Nanobody design against an Alistipes thioredoxin

The target was a thioredoxin from Alistipes, a member of a family of small proteins that exchange disulfide bonds. The binder was a nanobody of 115 residues. No binding measurements enter this account; every structure and outcome was computed.

Target sequence: MKDFDKIIWRDAVTLADFFATWCGPCQAMVPVIDRFQTEMNGRADVYRIDVDDPDMLEIVRRYNISSVPTLVIFRRGEVLWRRSGLIGYRELREAFDTIEQREHAVHH

Starting nanobody sequence: QVQLVESGGALVQPGGSLRLSCAASGFTLSRYPQRWYRQAPGKEREWVAGMSASGRFKSYEDSVKGRFTISRDDARNTVYLQMNSLKPEDTAVYYCNVQIDRDYWGQGTQVTVSS

Here is the predicted structure of the unmutated complex.
Amino acid sequence: MKDFDKIIWRDAVTLADFFATWCGPCQAMVPVIDRFQTEMNGRADVYRIDVDDPDMLEIVRRYNISSVPTLVIFRRGEVLWRRSGLIGYRELREAFDTIEQREHAVHH
Amino acid sequence: QVQLVESGGALVQPGGSLRLSCAASGFTLSRYPQRWYRQAPGKEREWVAGMSASGRFKSYEDSVKGRFTISRDDARNTVYLQMNSLKPEDTAVYYCNVQIDRDYWGQGTQVTVSS
């Protein structure tokens, strides 16, 4: 998908949430993702990908998404971090902070 | 008419295995995601497992991960739940579910895990 490529190739950090509507743990992730988006307040963008959407099939295949939920952090077209399964806000925030510090040190 | 019929529930000892079946009629099962739910006495119905229409994606409730497997036989228009290493906590009525224009449920099949 061309729009997805534009999003992940930016200098801004993007959190991609690969989900399905039938997936119980995916619904449990919604408040975690919502809190992350609110607290980042523009420091990272959040993009949600329904794995059953036909328009998303290429993206799902390209990044080898084989389970839901799967969270992936992108910047400049690179996968910086990924995690499958339900996680809490603290784990997500710690991952983001580590990545941001690393990216700041390298690409400042 | 859309119909779902579960079968395979039984009384089994802890550590045993069962395979539940849900035969679908009136529609093509592989066009919609399939879900398994269960309801234990005195508890709310809980989601157990789900599978995408394509069969490419499966997801499981944490307490059953590694023990239960959802699968489908398209030729028989049937979805399965293979349950291994059964525990007394798995005792429940198990329902299959498909959402089309609304949620469709089977009648349920009783699984009892007791020594």
């Amino acid at each position: 998908m061309k729009d997805f490529d534009k999003i992940i190739w930016r200098d801004a950090v993007t959190l991609a949430d690969f989900f399905a509507t039938w997936c119980g743990p995916c619904q449990a992730m919604v408040p975690v993702i919502d809190r992350f988006q609110t607290e980042m307040n523009g420091r990272a963008d959040v993009y949600r990908i329904d794995v059953d959407d036909p328009d998303m099939l290429e993206i799902v295949r390209r990044y080898n998404i084989s389970s839901v939920p799967t969270l992936v952090i992108f910047r400049r077209g690179e996968v910086l971090w990924r995690r499958s399964g339900l996680i809490g806000y603290r784990e997500l925030r710690e991952a983001f902070d580590t990545i941001e510090q690393r990216e700041h040190a390298v690409h400042h | 008419q859309v119909q779902l019929v579960e079968s395979g529930g039984a009384l089994v000892q802890p550590g045993g295995s069962l395979r539940l079946s849900c035969a679908a009629s009136g529609f093509t099962l592989s066009r919609y995601p399939q879900r398994w739910y269960r309801q234990a006495p005195g508890k709310e119905r809980e989601w157990v497992a789900g599978m995408s229409a394509s069969g490419r994606f499966k997801s499981y409730e944490d307490s059953v991960k590694g023990r239960f497997t959802i699968s489908r036989d398209d030729a028989r228009n049937t979805v399965y739940l293979q349950m291994n290493s059964l525990k007394p906590e798995d005792t429940a009525v198990y329902y299959c579910n498909v959402q089309i224009d609304r949620d469709y449920w089977g009648q349920g099949t009783q699984v009892t895990v007791s020594s």

Residues are numbered sequentially along each chain, without an antibody numbering scheme. The site lay around the target's W22, C23, G24 and P25, together with loop residues V51 and I65 to V68 and the helical V60.

Initially, the binder's P33 and R35 in CDR1 and S52 in CDR2 rested against target W22. Framework W47 hydrogen-bonded to the backbone of W22 and covered C23 to P25. In CDR2, F57 lay against target W22, V51, V60 and I65 to S67, while S59 met W22 and C23 and hydrogen-bonded to the backbone of V68. Each variant was built from and compared with the template, meaning the best design up to that point. Edits always refer to the binder.

Once G50→S/F57→T was introduced, the predicted interaction weakened greatly. In CDR2, G50 had only grazed target W22, whereas F57 had spread across a largely nonpolar patch. The variant could not be docked with confidence. Threonine probably covered too little of that patch, and serine may have crowded a spot where glycine needed no room. The starting design remained the template.

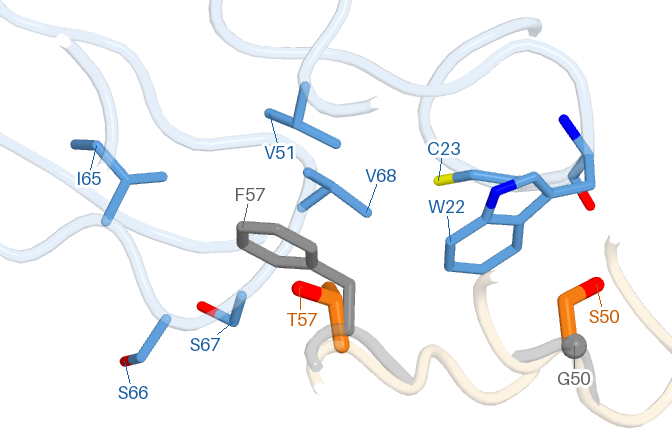
G50→S/F57→T laid onto the template's pose near target W22, V51 and I65 to V68, with old side chains gray, new ones orange and target residues blue. In every panel, a dashed line is a polar contact in that particular model; only those that persist from model to model count as bonds in the text.

The R35→A/G50→S variant came out as likely a far looser binder than the template. Alanine lacked the long arm that R35 had laid against target W22, and no reliable pose emerged. G50→S had now appeared in two heavy losses, which cast suspicion on it without isolating it. Both edits were dropped.

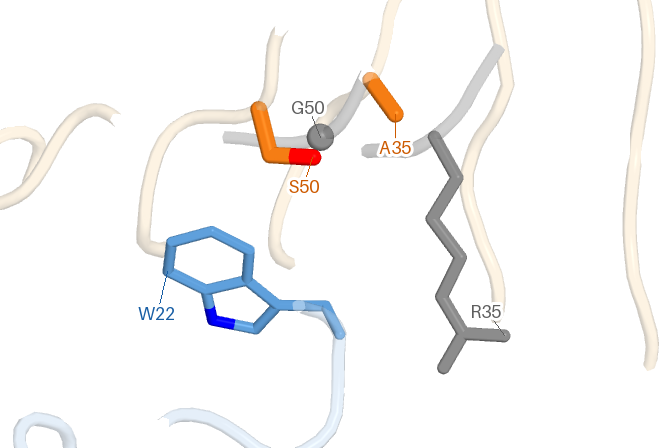
R35→A/G50→S beside target W22.

Taken as a pair, M51→L/R56→Y was predicted to bind about as tightly as the template. Leucine, like the methionine it replaced, only brushed target W22. Nearby in CDR2, tyrosine settled against target S66, where arginine had made just a glancing contact with target L57. The added contact brought no evident benefit, and the template was unchanged.

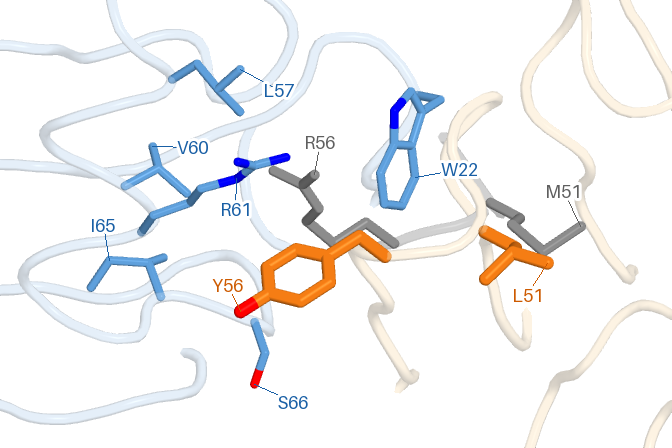
M51→L/R56→Y with target W22, L57, R61 and S66.

R35→G/F57→Y in the binder sharply weakened predicted binding. Both original residues had leaned on target W22, and the variant had no dependable pose. Glycine removed a side chain outright, while tyrosine added a hydroxyl that may have been costly to bury near target V51, V60 and I65. Neither was kept.

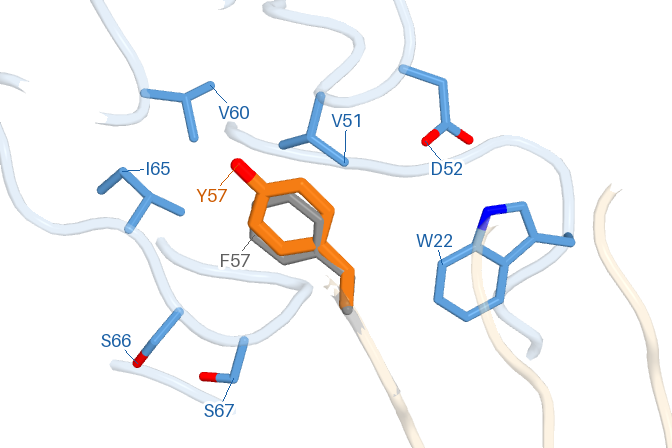
F57→Y laid onto the template's pose among target W22, V51, V60 and I65.

With S52→D/F57→W in the sequence, expected affinity was far lower. The binder's small S52 had sat against target W22 alongside F57, and the new contacts could not be established. Aspartate may have been repelled by the target's own D52, or tryptophan may have been too large for the space phenylalanine had filled. The template stood.

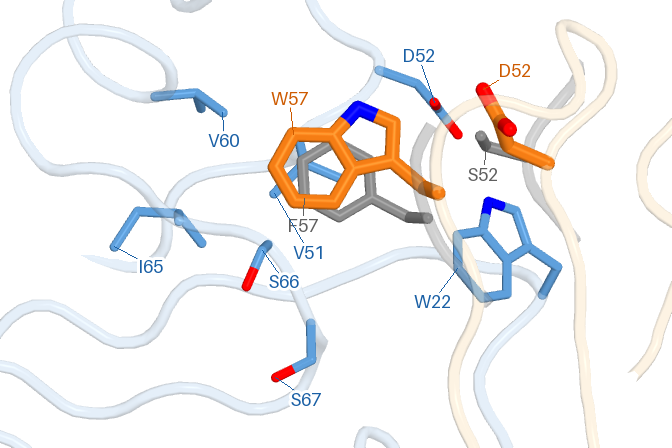
S52→D/F57→W near target W22, V51, D52 and I65.

After P33→T/S59→A was introduced, the modelled interaction weakened, plainly though less severely. Threonine replaced a rigid proline that had rested on target W22. Alanine removed the hydroxyl of S59, a residue that had hydrogen-bonded to the backbone of target V68. Either could have mattered, and the pose was too uncertain to say which. The variant was set aside.

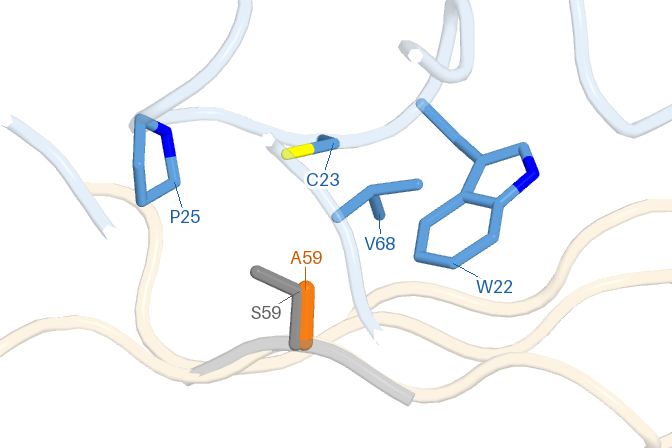
S59→A near target W22, C23, P25 and V68.

For P33→E/F57→H, the prediction was a much looser binder than the template. Two nonpolar neighbours of target W22 became a charged residue and a smaller, polar ring. No trustworthy pose was found, but polar groups would plausibly suit the tryptophan and its neighbouring valines poorly. These edits were also discarded.

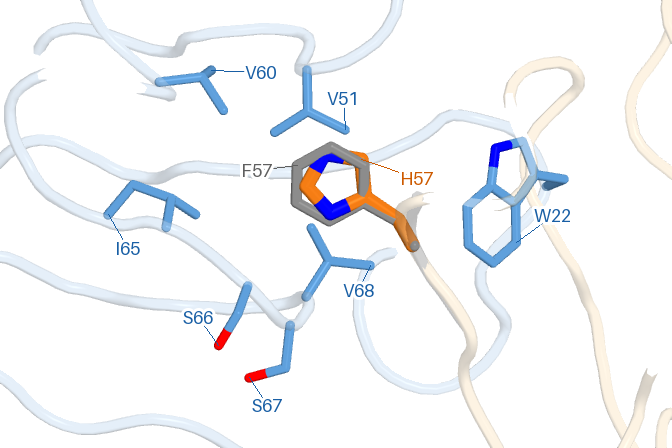
F57→H laid onto the template's pose near target W22, V51, V60 and I65.

Taken together, F57→L/K58→Y was expected to bind more tightly than the template. Leucine retained contact with target W22, V51, I65 and S66 but gave up V60 and S67, and binder S59 lost its contact with W22. K58 had hardly reached W22, whereas Y58 lay against target S66 and S67 and formed backbone-to-backbone hydrogen bonds with S66 and V68.

Such bonds need no particular side chain, so the pair of edits perhaps let CDR2 settle closer along the target loop. Neither edit could be credited alone. This variant became the template.

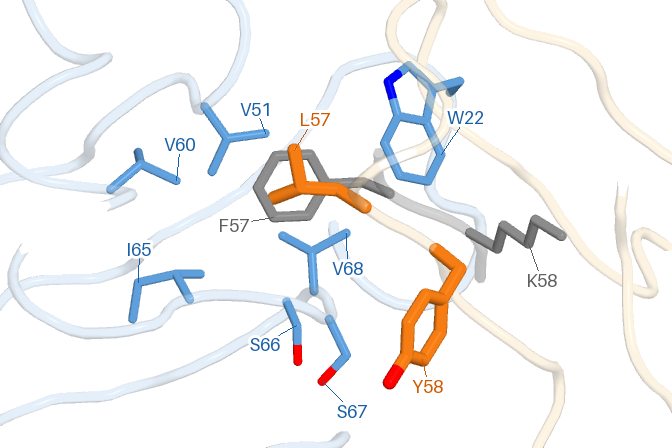
F57→L/K58→Y against target W22, V51 and I65 to V68.

R35→V/I100→R strengthened predicted binding. Valine only skimmed target W22, where arginine had pressed against it, and position 100 in CDR3 made no consistent target contact before or after. The contacts did not explain the gain, though it showed that arginine at 35 was dispensable. Both edits were carried into the new template.

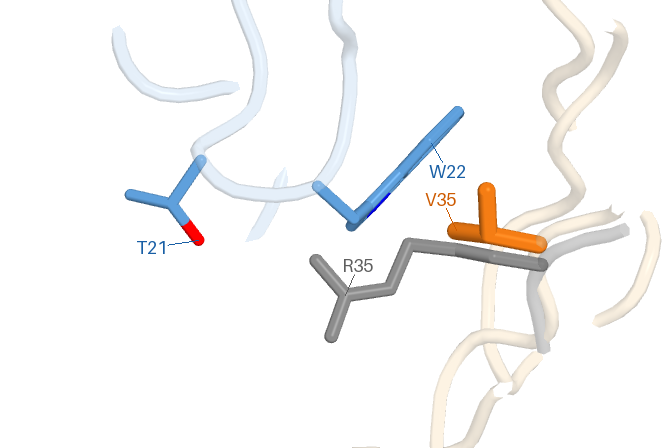
R35→V beside target T21 and W22.

Once G50→D/R56→W was in the sequence, computed affinity fell steeply. In the template, binder R56 lay near target R61, so removing its positive charge might have relieved a repulsion. However, the variant had no convincing pose. An acid in place of glycine beside target W22 was a plausible cause, although the bulky tryptophan could not be cleared. The template was retained.

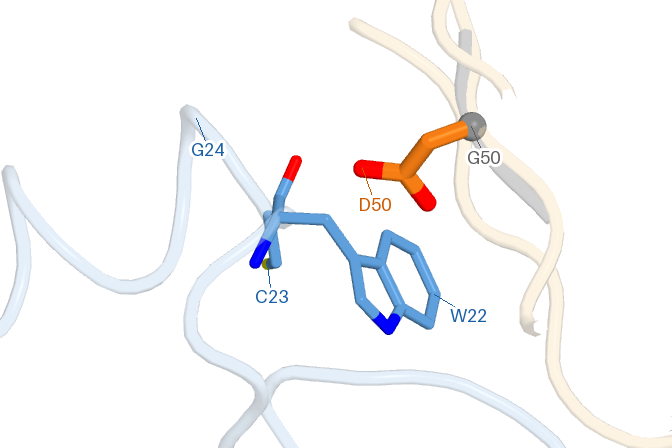
G50→D laid onto the template's pose near target W22, C23 and G24.

When S52→E/L57→I was introduced, the predicted interaction became much weaker. Binder S52 had contacted target W22, and binder L57 had contacted target V51, I65 and S66; the replacements could not be placed reliably. Isoleucine preserved size and nonpolar character, while glutamate brought length and negative charge near target D52, making it the likelier culprit. The pair was not adopted.

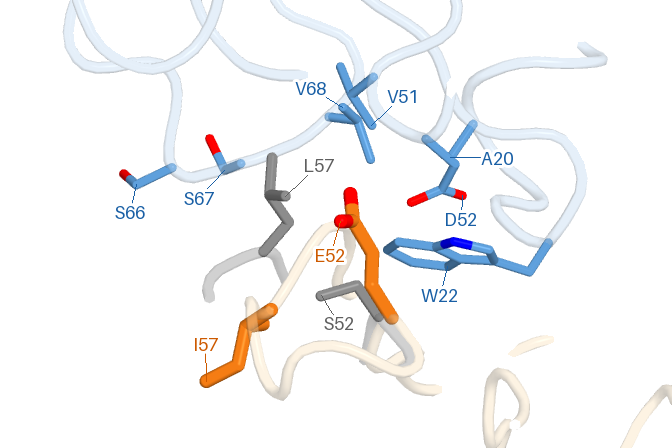
S52→E/L57→I laid onto the template's pose near target W22, V51, D52 and S66.

The V35→T/G50→L variant was judged likely to bind far more loosely than the template. Both original residues had only fringed target W22, yet the variant lacked a credible pose. Threonine is close to valine in shape, so leucine at 50 seemed the greater disturbance. Polar and nonpolar replacements for that glycine had now both accompanied losses, suggesting a shortage of room. The template did not change.

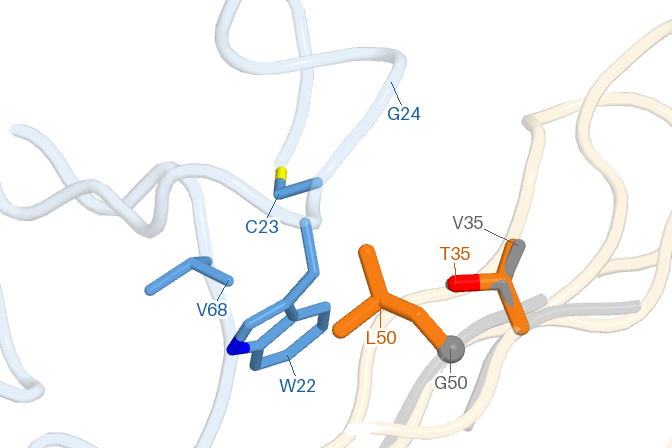
V35→T/G50→L laid onto the template's pose near target W22, C23, G24 and V68.

As a pair, M51→V/L57→I was predicted to bind more tightly than the template. Binder position 51 remained at the margin of target W22. Compared with leucine, I57 kept target V51 and S66, lost I65, and added W22, S67 and V68. Its branching near the backbone may have fitted better between the tryptophan and the loop.

Since L57→I had also appeared in the loss with S52→E, the glutamate looked more suspect, although a helpful effect of M51→V remained possible. This variant became the template.

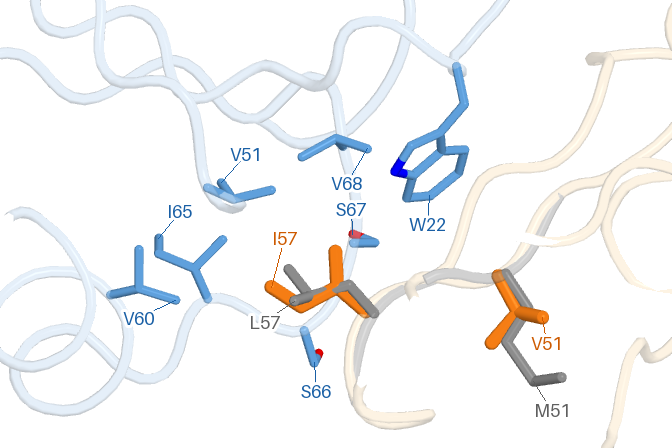
M51→V/L57→I with target W22, V51 and I65 to V68.

G50→T/V51→I greatly weakened modelled binding. These adjacent binder residues had made only faint contact with target W22, and enlarging both left the pose unresolved. Methionine, leucine and valine had all been accommodated at 51, so the evidence leaned toward threonine at 50 as the problem. Neither edit was carried forward.

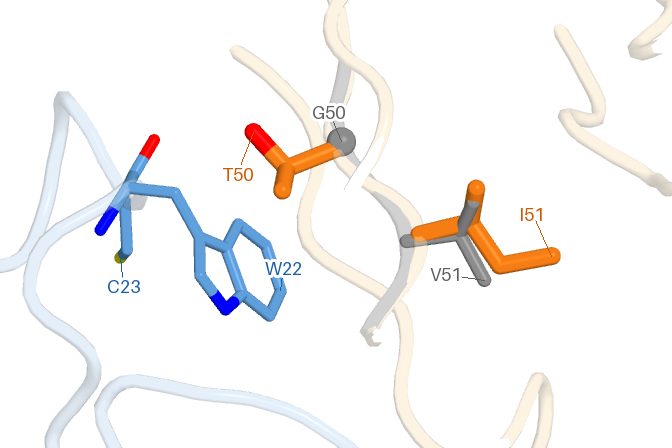
G50→T/V51→I laid onto the template's pose beside target W22 and C23.

With S52→R/Y58→R in place, predicted affinity was much lower. Yet R52 still lay against target W22, and it added a hydrogen bond to the backbone of target V51 and a salt bridge with target D52. R58 preserved the backbone bonds to target S66 and V68. These contacts did not account for the loss. Stripping water from the arginines or losing the tyrosine ring may have cost more than the new bonds returned. The template stayed.

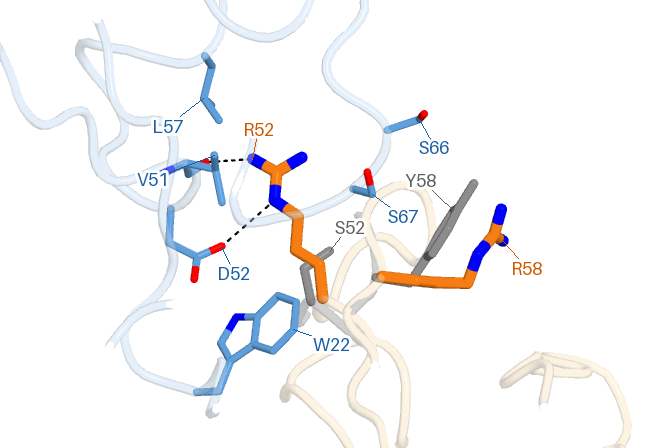
S52→R/Y58→R near target W22, V51, D52 and S66.

Once S52→Y/R56→Y was introduced, the computed interaction weakened markedly. The edits removed the like-charge pairing with target R61 and replaced the serine against target W22 with a large ring, and no secure pose resulted. R56→Y had been tolerated in an earlier background, which pointed toward crowding at 52. The variant was rejected.

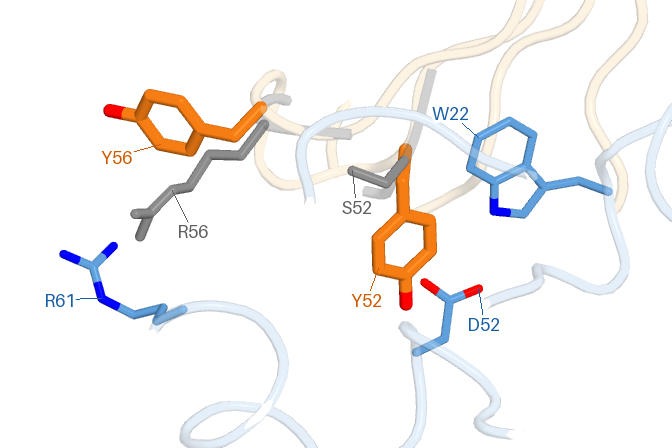
S52→Y/R56→Y with target W22, D52 and R61.

The prediction for R56→K/S59→T was a far looser binder than the template. Lysine just reached target S66 and no longer sat close to R61. Threonine kept the contacts with target C23 and V68, including the hydrogen bond, but lost the one that S59 made with W22 in this template. Its extra methyl group may have disturbed a close fit, though these modest shifts did not fully explain so large a loss. Both edits were left behind.

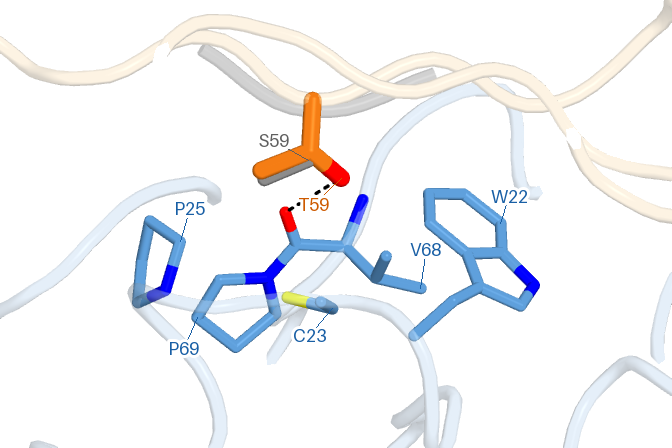
S59→T near target W22, C23, V68 and P69.

Taken together, G50→W/Y58→L was expected to bind much less tightly than the template. The variant could not be positioned with confidence, so it was unclear whether the backbone bonds from position 58 to target S66 and V68 survived. The largest side chain probably overfilled the glycine's place beside target W22, and losing the tyrosine may have added to the cost. The template was kept.

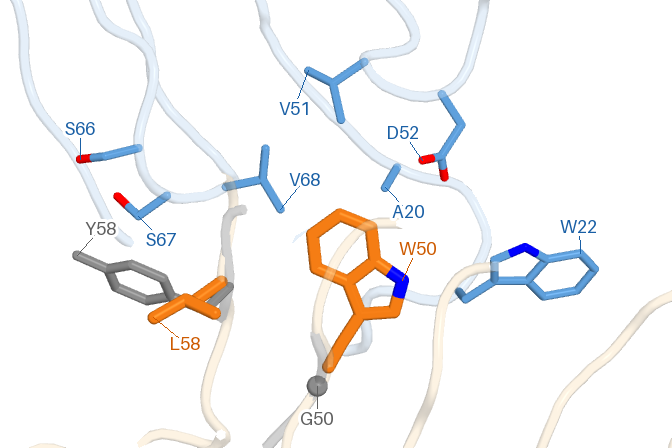
G50→W/Y58→L near target W22, V51 and S66 to V68.

The best design overall was therefore the template established by M51→V/L57→I. It differed from the start by R35→V/M51→V/F57→I/K58→Y/I100→R, had a confidently modelled interface, and was predicted to bind far better than the starting nanobody.

Final nanobody sequence: QVQLVESGGALVQPGGSLRLSCAASGFTLSRYPQVWYRQAPGKEREWVAGVSASGRIYSYEDSVKGRFTISRDDARNTVYLQMNSLKPEDTAVYYCNVQRDRDYWGQGTQVTVSS

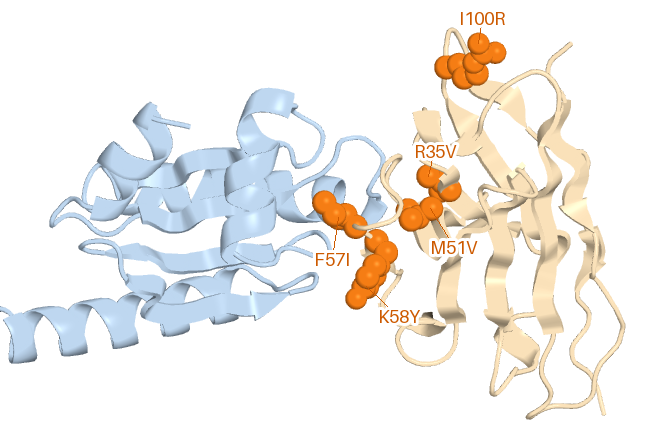
The whole final complex, with the target pale blue, the binder pale orange and side chains that differ from the start as orange spheres.

The predictions favored a binder that enclosed target W22 and ran its CDR2 backbone along target S66 to V68. Binder P33, W47, S52, I57, Y58 and S59 carried this interface, although W47 was never varied. Position 57 was best served by a medium-sized, branched, nonpolar side chain, position 58 by tyrosine, and position 33 by its original proline. Small serines were favored at 52 and 59, the latter hydrogen-bonding to the backbone of target V68. Valine suited the peripheral positions 35 and 51, while R100 had no clear role in contact.

The predictions argued against any side chain at 50, charged or bulky residues at 52, and polar or oversized residues at 57. Neither adding a salt bridge to target D52 nor removing the like charge near target R61 came with a gain. Because every edit had a partner, these preferences remained inferences, best supported at 50 and 52, where every replacement accompanied a large predicted loss.